User: Which surface of the target does the starting binder cover? The target is a rhodanese domain-containing protein from Opitutaceae bacterium TSB47, and the design is a helical minibinder.

Target: MTFAFFFAVSLGVNQFRGAPMSVLGGKTHVDKDHGKNEGMPENWKYCNLSDMDSFKATGDLLIIDARPGLFYKYGHIPGAISLPAQTNELGRETGKVLSGVPGNRTIVIYCADAQCENAETVAGQVSRHGYGNIYIFSGGWSEWTETGRPVEK

Starting binder: SNHVSKKTLRQFLRMLRKAIEAVEEIIENGWKVSAKEVEDLVYQIALDEGVEDEEFFQLVEQVLEMIRQSESLEELLENLKKLHVFVEEYLKSQ

Predicted complex (target, then binder):
């Protein structure tokens, strides 16, 4: 009996397929009420995975990873730059990231998944810097990796 | 056929230490994360080791299952640390 076999027996085996929705550590409250967006400027839109393919084909795409830097460090969408929503003085740091970027640049922002609000936080800051072609990739990191797309570190 | 080399176990210990440090950082910063996010992160940490060993990834899958079964980050951290100690002691006994 190898270590791996003993370890598997010790941990038990559950065929668990439908409830890894538990929040570890902190309580995650993701409130994506699209009704709340009705009173806000429409400076950004959602996009899907096939939109990502179309944007990349045009060649002038800026991708922003709004996850904490720890997650970016271990893998991100190719070409993405890190701008965590929790960044201290996010407005100032957004300006630095966007320095020299034309106002009509297609900017895609993502975070962990559709439940994550970090992308909306960063999109708001990007919009306040005068950018008008802003998208949130709603499937985020989870969809990107689950569909077998390339990963960069 | 079920032999796990010392090299594989040392690579697994390095992955475990990095996973422990990552979970500690999440707790210290108070980031709200799902089990799926932590599972994905640990899988990327495992890939970062550059190991093509099937037995290595069988061990990693057991950690991913531990993540899926944990009710809190604090429970996960405690169990990762216990596993790390267990593997260390196993290696010393070889």

Reply: It covers the target's greasy N-terminal helix and a patch formed by Leu70, Phe71, Tyr74 and Trp141, with salt bridges to the target's Glu146 and Lys153. All structures and outcomes here are computed, without experimental checks.

User: Does the first edit, L59Y in helix 3, make the binder stick better?

Reply: No, predicted binding stays roughly level. Leu59 touches the target's Phe3 and Ala4, while tyrosine keeps only Phe3. Elsewhere, binder Gln44 gains a backbone hydrogen bond to the target's Lys153, and binder Asp48 stops packing against that lysine.

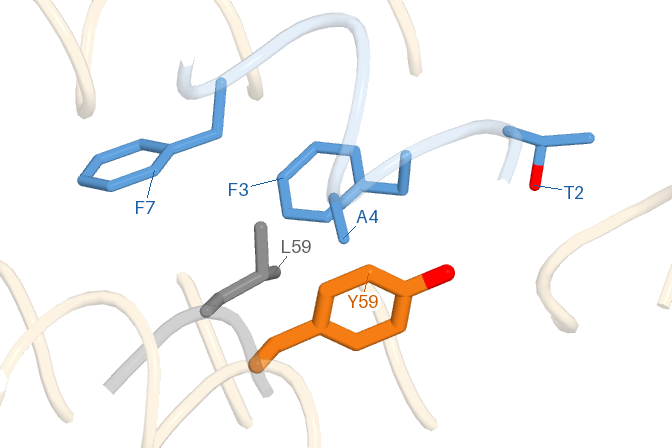
L59Y near target Thr2, Phe3, Ala4 and Phe7, with the old side chain gray, the new one orange and target residues blue. Only one of the repeated predictions is pictured each time, with dashes for its possible hydrogen bonds; the discussion ignores those that don't recur across predictions.

User: Tag M66Y, also in helix 3: better, worse or tie?

Reply: A predicted tie. Met66 only grazes the target's Leu11, and tyrosine finds no lasting partner as the binder shifts.

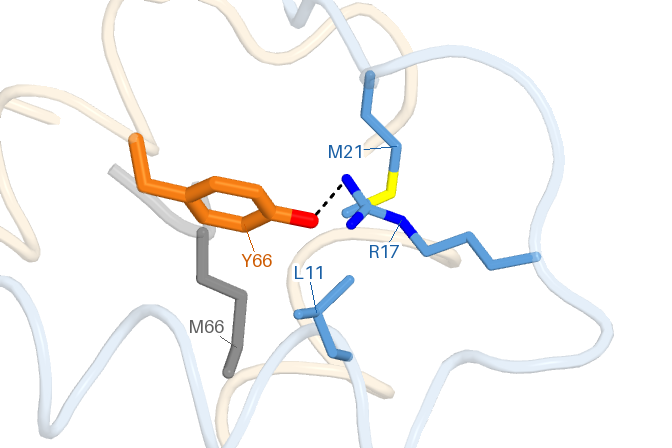
M66Y with target Leu11, Arg17 and Met21.

User: True or false: E25Q in helix 1 strengthens binding.

Reply: False; predicted binding is essentially unchanged. Both side chains lie against the target's Leu70, suggesting that this contact needs no charge.

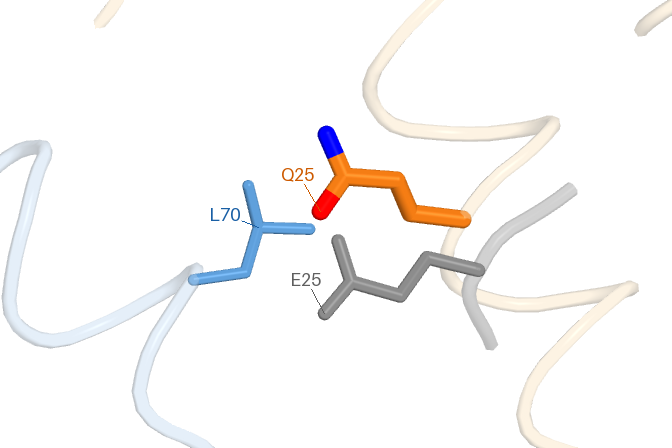
E25Q beside target Leu70.

User: Does E25D+K32N+A35V improve binding?

Reply: No, it makes predicted binding worse, so the starting design stays. The shorter Asp25 scarcely reaches the target's Leu70. Loop residue 32 trades the target's Thr28 for glancing contact with Gly25 and Gly26, while Val35 in helix 2 meets the target's Met21. Weaker packing may be responsible, but no edit is isolated.

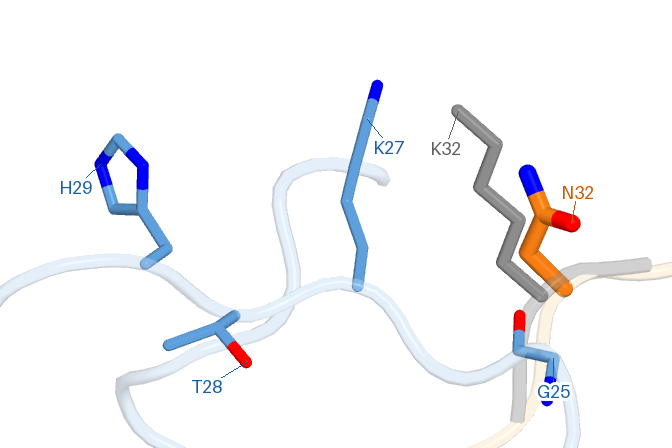
K32N with target Gly25, Lys27, Thr28 and His29.

User: How would you tag Q44F in helix 2?

Reply: Better, in the prediction, and it becomes the best design so far. Gln44 touches the target's Tyr74 and Trp141. Phenylalanine keeps both and adds Thr145 and Val151 as the binder shifts. Its ring probably covers this largely nonpolar patch better than a polar amide does.

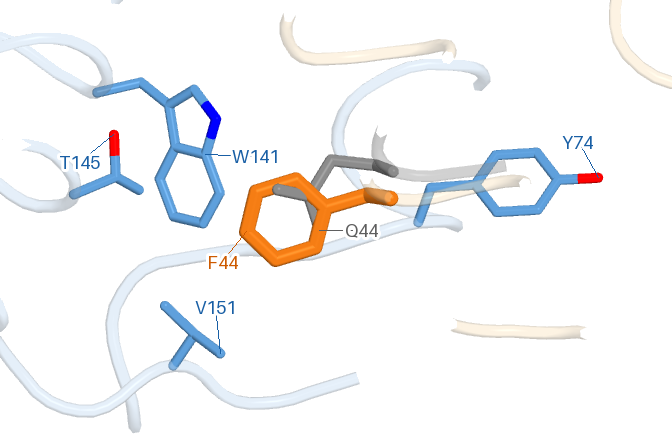
Q44F among target Tyr74, Trp141, Thr145 and Val151.

User: True or false: adding Q69L in helix 3 strengthens binding.

Reply: False; computed binding hardly moves. Gln69 brushes the target's Arg17 and Pro20, and leucine has no persistent contact.

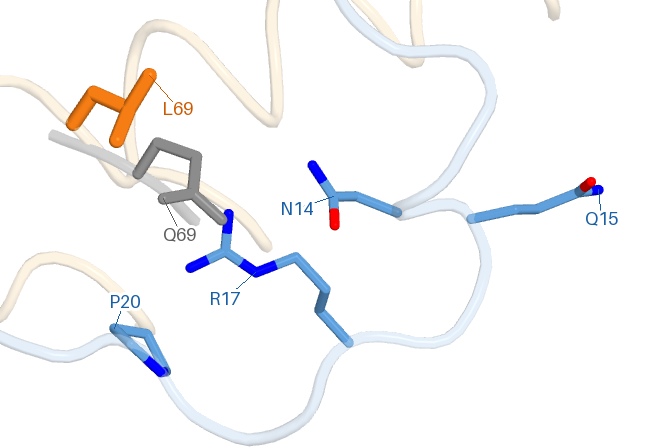
Q69L with target Asn14, Gln15, Arg17 and Pro20.

User: Does L59Y help with Phe44 present?

Reply: No, predicted binding stays about where it was. Leu59 has no stable contact in this design, and tyrosine reaches the target's Phe3, but that brings no clear benefit.

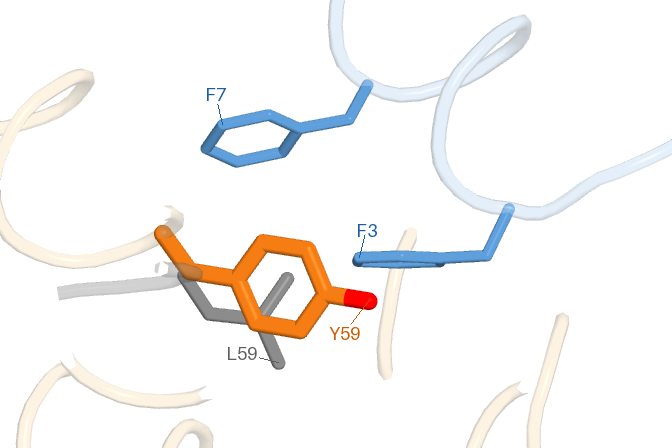
L59Y near target Phe3 and Phe7.

User: Better, worse or tie for D40I+E71A+K82A?

Reply: Better, as modelled, and all three carry forward into the best design so far. In helix 2, Asp40 has no regular partner, whereas isoleucine rests against the target's Ser142. Loop residue 71 loses faint contacts with the target's Gly18, Met21 and Leu24, and Ala82 in helix 4 now grazes the target's Leu11. The binder also shifts. Extra packing or fewer charges near greasy surfaces could help, but the credit cannot be divided.

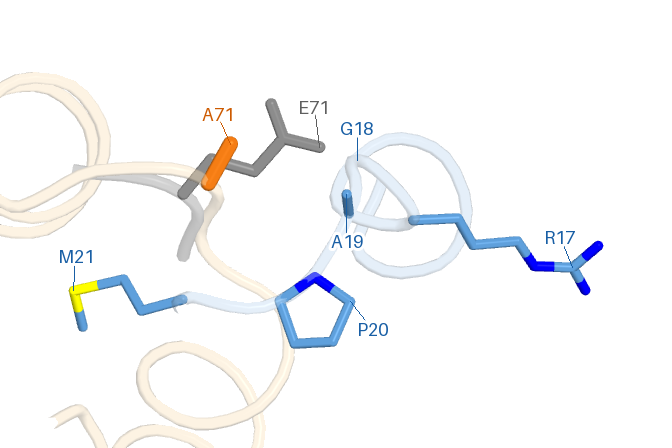
E71A with target Arg17, Gly18, Ala19, Pro20 and Met21.

User: True or false: I26R+S70N+F86W strengthens binding.

Reply: False; predicted binding gets far weaker. Beforehand, Ile26 in helix 1 meets the target's Leu70 and Phe71, loop residue Ser70 skims its Pro20 and Met21, and Phe86 in helix 4 lies against its Phe3, Phe6 and Phe7. The variant cannot be placed reliably, so its contacts are unknown. Arginine against a hydrophobic patch is a plausible cause, though the other edits may contribute.

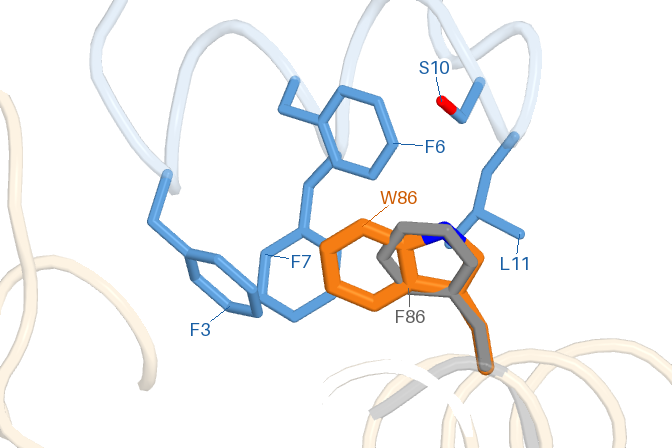
F86W, with the variant overlaid on the earlier design's pose, near target Phe3, Phe6, Phe7, Ser10 and Leu11.

User: Does F86D alone make the binder stick better?

Reply: No, predicted binding is about the same. The binder shifts, and aspartate keeps none of Phe86's contacts with the target's Phe3, Phe6 and Phe7. That aromatic cluster appears dispensable.

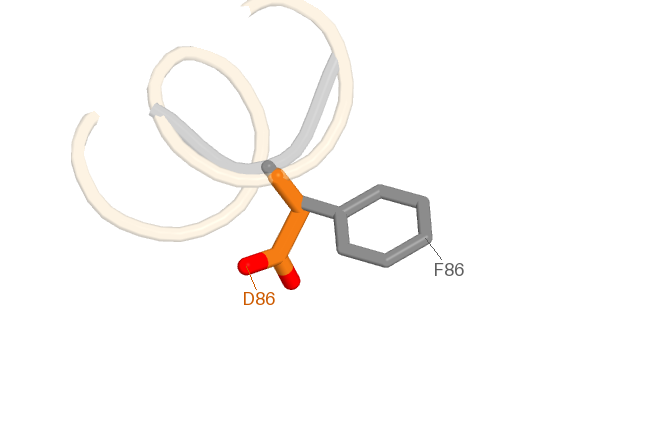
F86D, with the old binder overlaid on the new pose and no target residue close enough to draw.

User: Which tag fits F44K?

Reply: Worse, by a large predicted margin. Lysine keeps the target's Tyr74 but loses Trp141, Thr145 and Val151. A flexible, charged chain seems a poor substitute for a flat hydrophobic ring here.

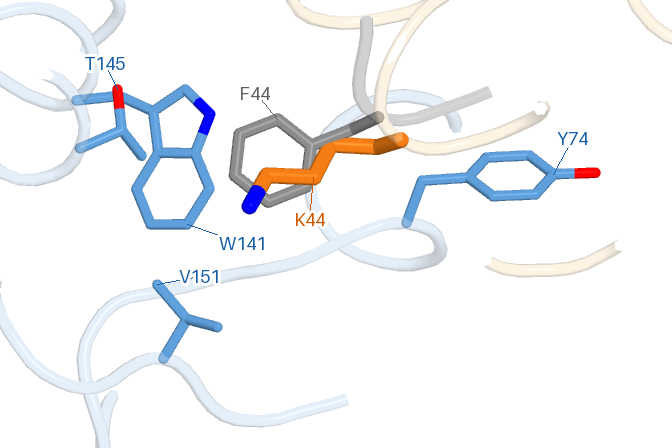
F44K among target Tyr74, Trp141, Thr145 and Val151.

User: True or false: I26L+L41M+Q69N strengthens binding.

Reply: False; modelled binding falls sharply. Residue 26 still touches the target's Leu70 and Phe71, and residue 41 in helix 2 keeps those plus Tyr74, while residue 69 loses its slight contacts. But the binder shifts: its Phe44 and Asp48 leave the target's Tyr74, and its Trp31 leaves Leu70. New contacts with the target's Phe71, Trp141 and Lys153 do not compensate. Side-chain shape may matter here, though no single edit can be blamed.

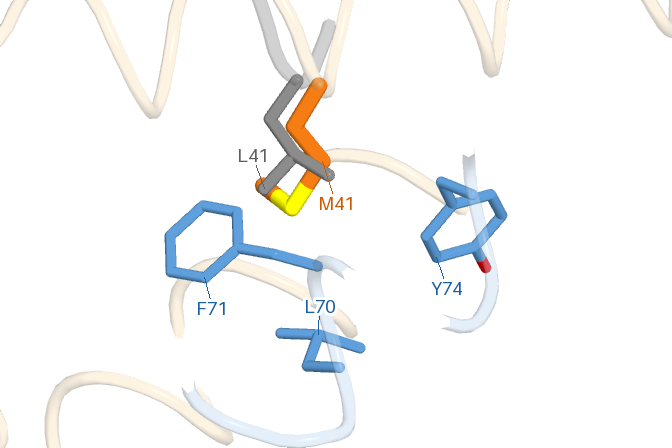
L41M beside target Leu70, Phe71 and Tyr74.

User: Does L83E in helix 4 improve binding?

Reply: No, predicted binding stays roughly level. Leu83 touches the target's Phe7 and Leu11; glutamate holds neither as the binder shifts, and binder Tyr90 loses the target's Phe3. Again, the target's N-terminal helix seems to contribute little.

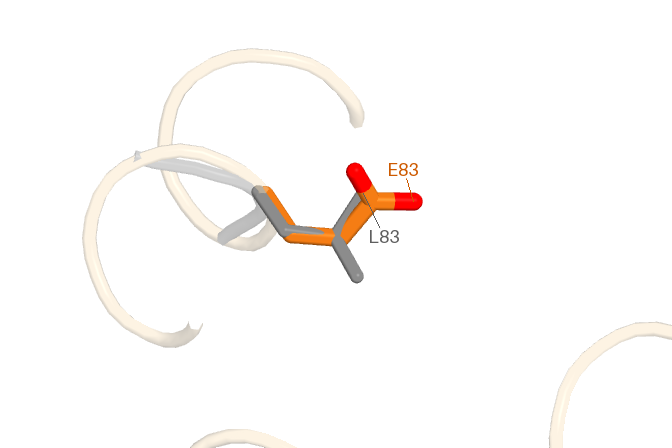
L83E, with the old binder overlaid on the new pose and no target residue within drawing range.

User: What tag does I40L get?

Reply: A tie in the prediction. Both isomers rest against the target's Ser142, so either branching pattern appears to fit.

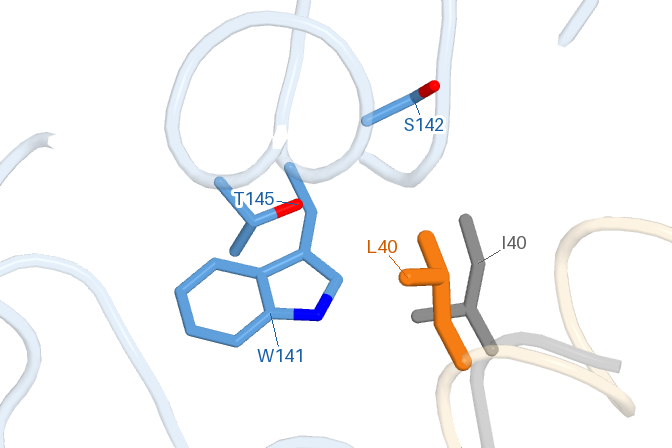
I40L with target Trp141, Ser142 and Thr145.

User: True or false: F86M strengthens binding.

Reply: False; expected binding is essentially unchanged. The binder shifts and methionine, although hydrophobic, loses the target's Phe3, Phe6 and Phe7, much as aspartate does.

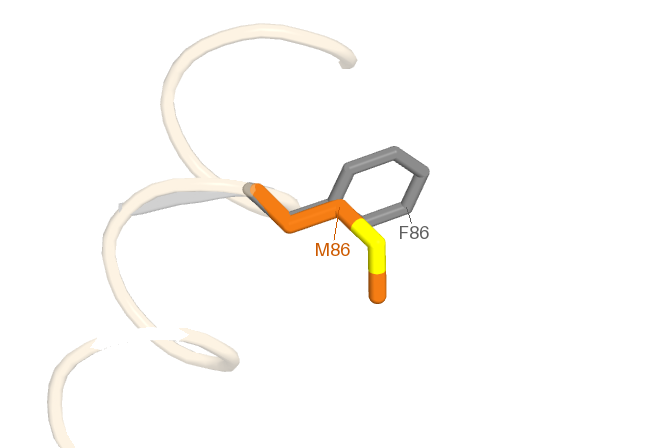
F86M, with the old binder overlaid on the new pose and no target residue near enough to show.

User: Does L73Q in helix 4 make the binder stick better?

Reply: No, predicted binding stays much the same. Neither side chain holds a lasting target contact, although the binder shifts and its Tyr90 leaves the target's Phe3.

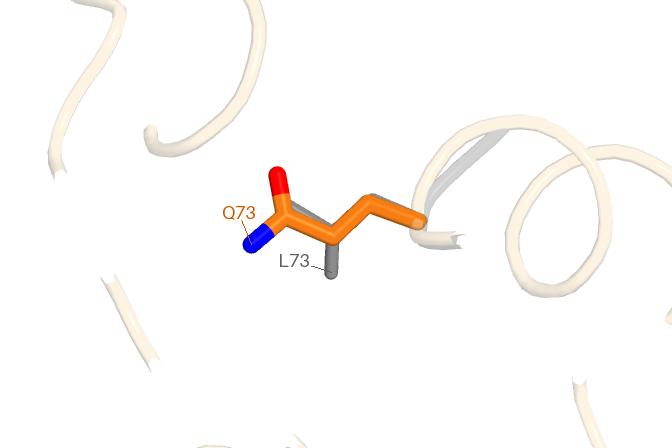
L73Q, with the old binder overlaid on the new pose and no target residue close enough to draw.

User: Which design comes out best overall?

Reply: The one carrying D40I+Q44F+E71A+K82A, which has a confidently modelled interface and is predicted to bind far better than the start.

Its sequence: SNHVSKKTLRQFLRMLRKAIEAVEEIIENGWKVSAKEVEILVYFIALDEGVEDEEFFQLVEQVLEMIRQSASLEELLENLKALHVFVEEYLKSQ

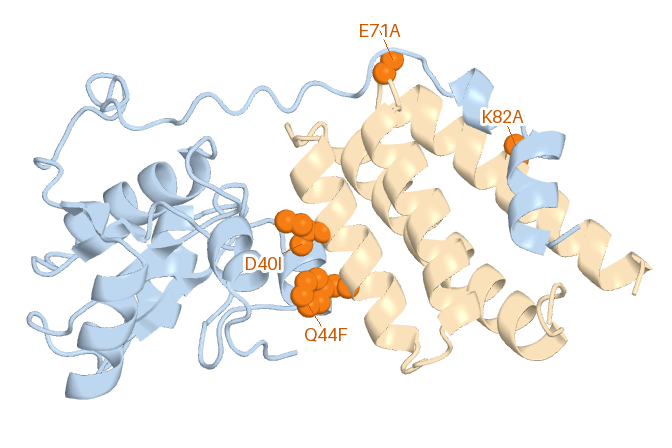
The final complex, with the target pale blue, the binder pale orange and side chains that differ from the start as orange spheres.

User: What does this target want from a binder?

Reply: Most clearly, the predictions favor an aromatic ring at binder position 44, against the target's Tyr74, Trp141, Thr145 and Val151. Phenylalanine beats glutamine and does far better than lysine. Nearby, position 40 accepts isoleucine or leucine.

They also favor keeping the binder's hydrophobic Ile26, Trp31, Val33, Leu41 and Ile45 over the target's Leu70, Phe71 and Tyr74, although none is tested alone. Binder Lys36 and Asp48 form salt bridges with the target's Glu146 and Lys153, whose value is untested.

Contacts from binder positions 59, 83 and 86 to the target's N-terminal helix appear to matter little. The changes to avoid are lysine at 44 and, more tentatively, charging or reshaping 26 and 41 or shortening 25, since those edits fare badly in combinations.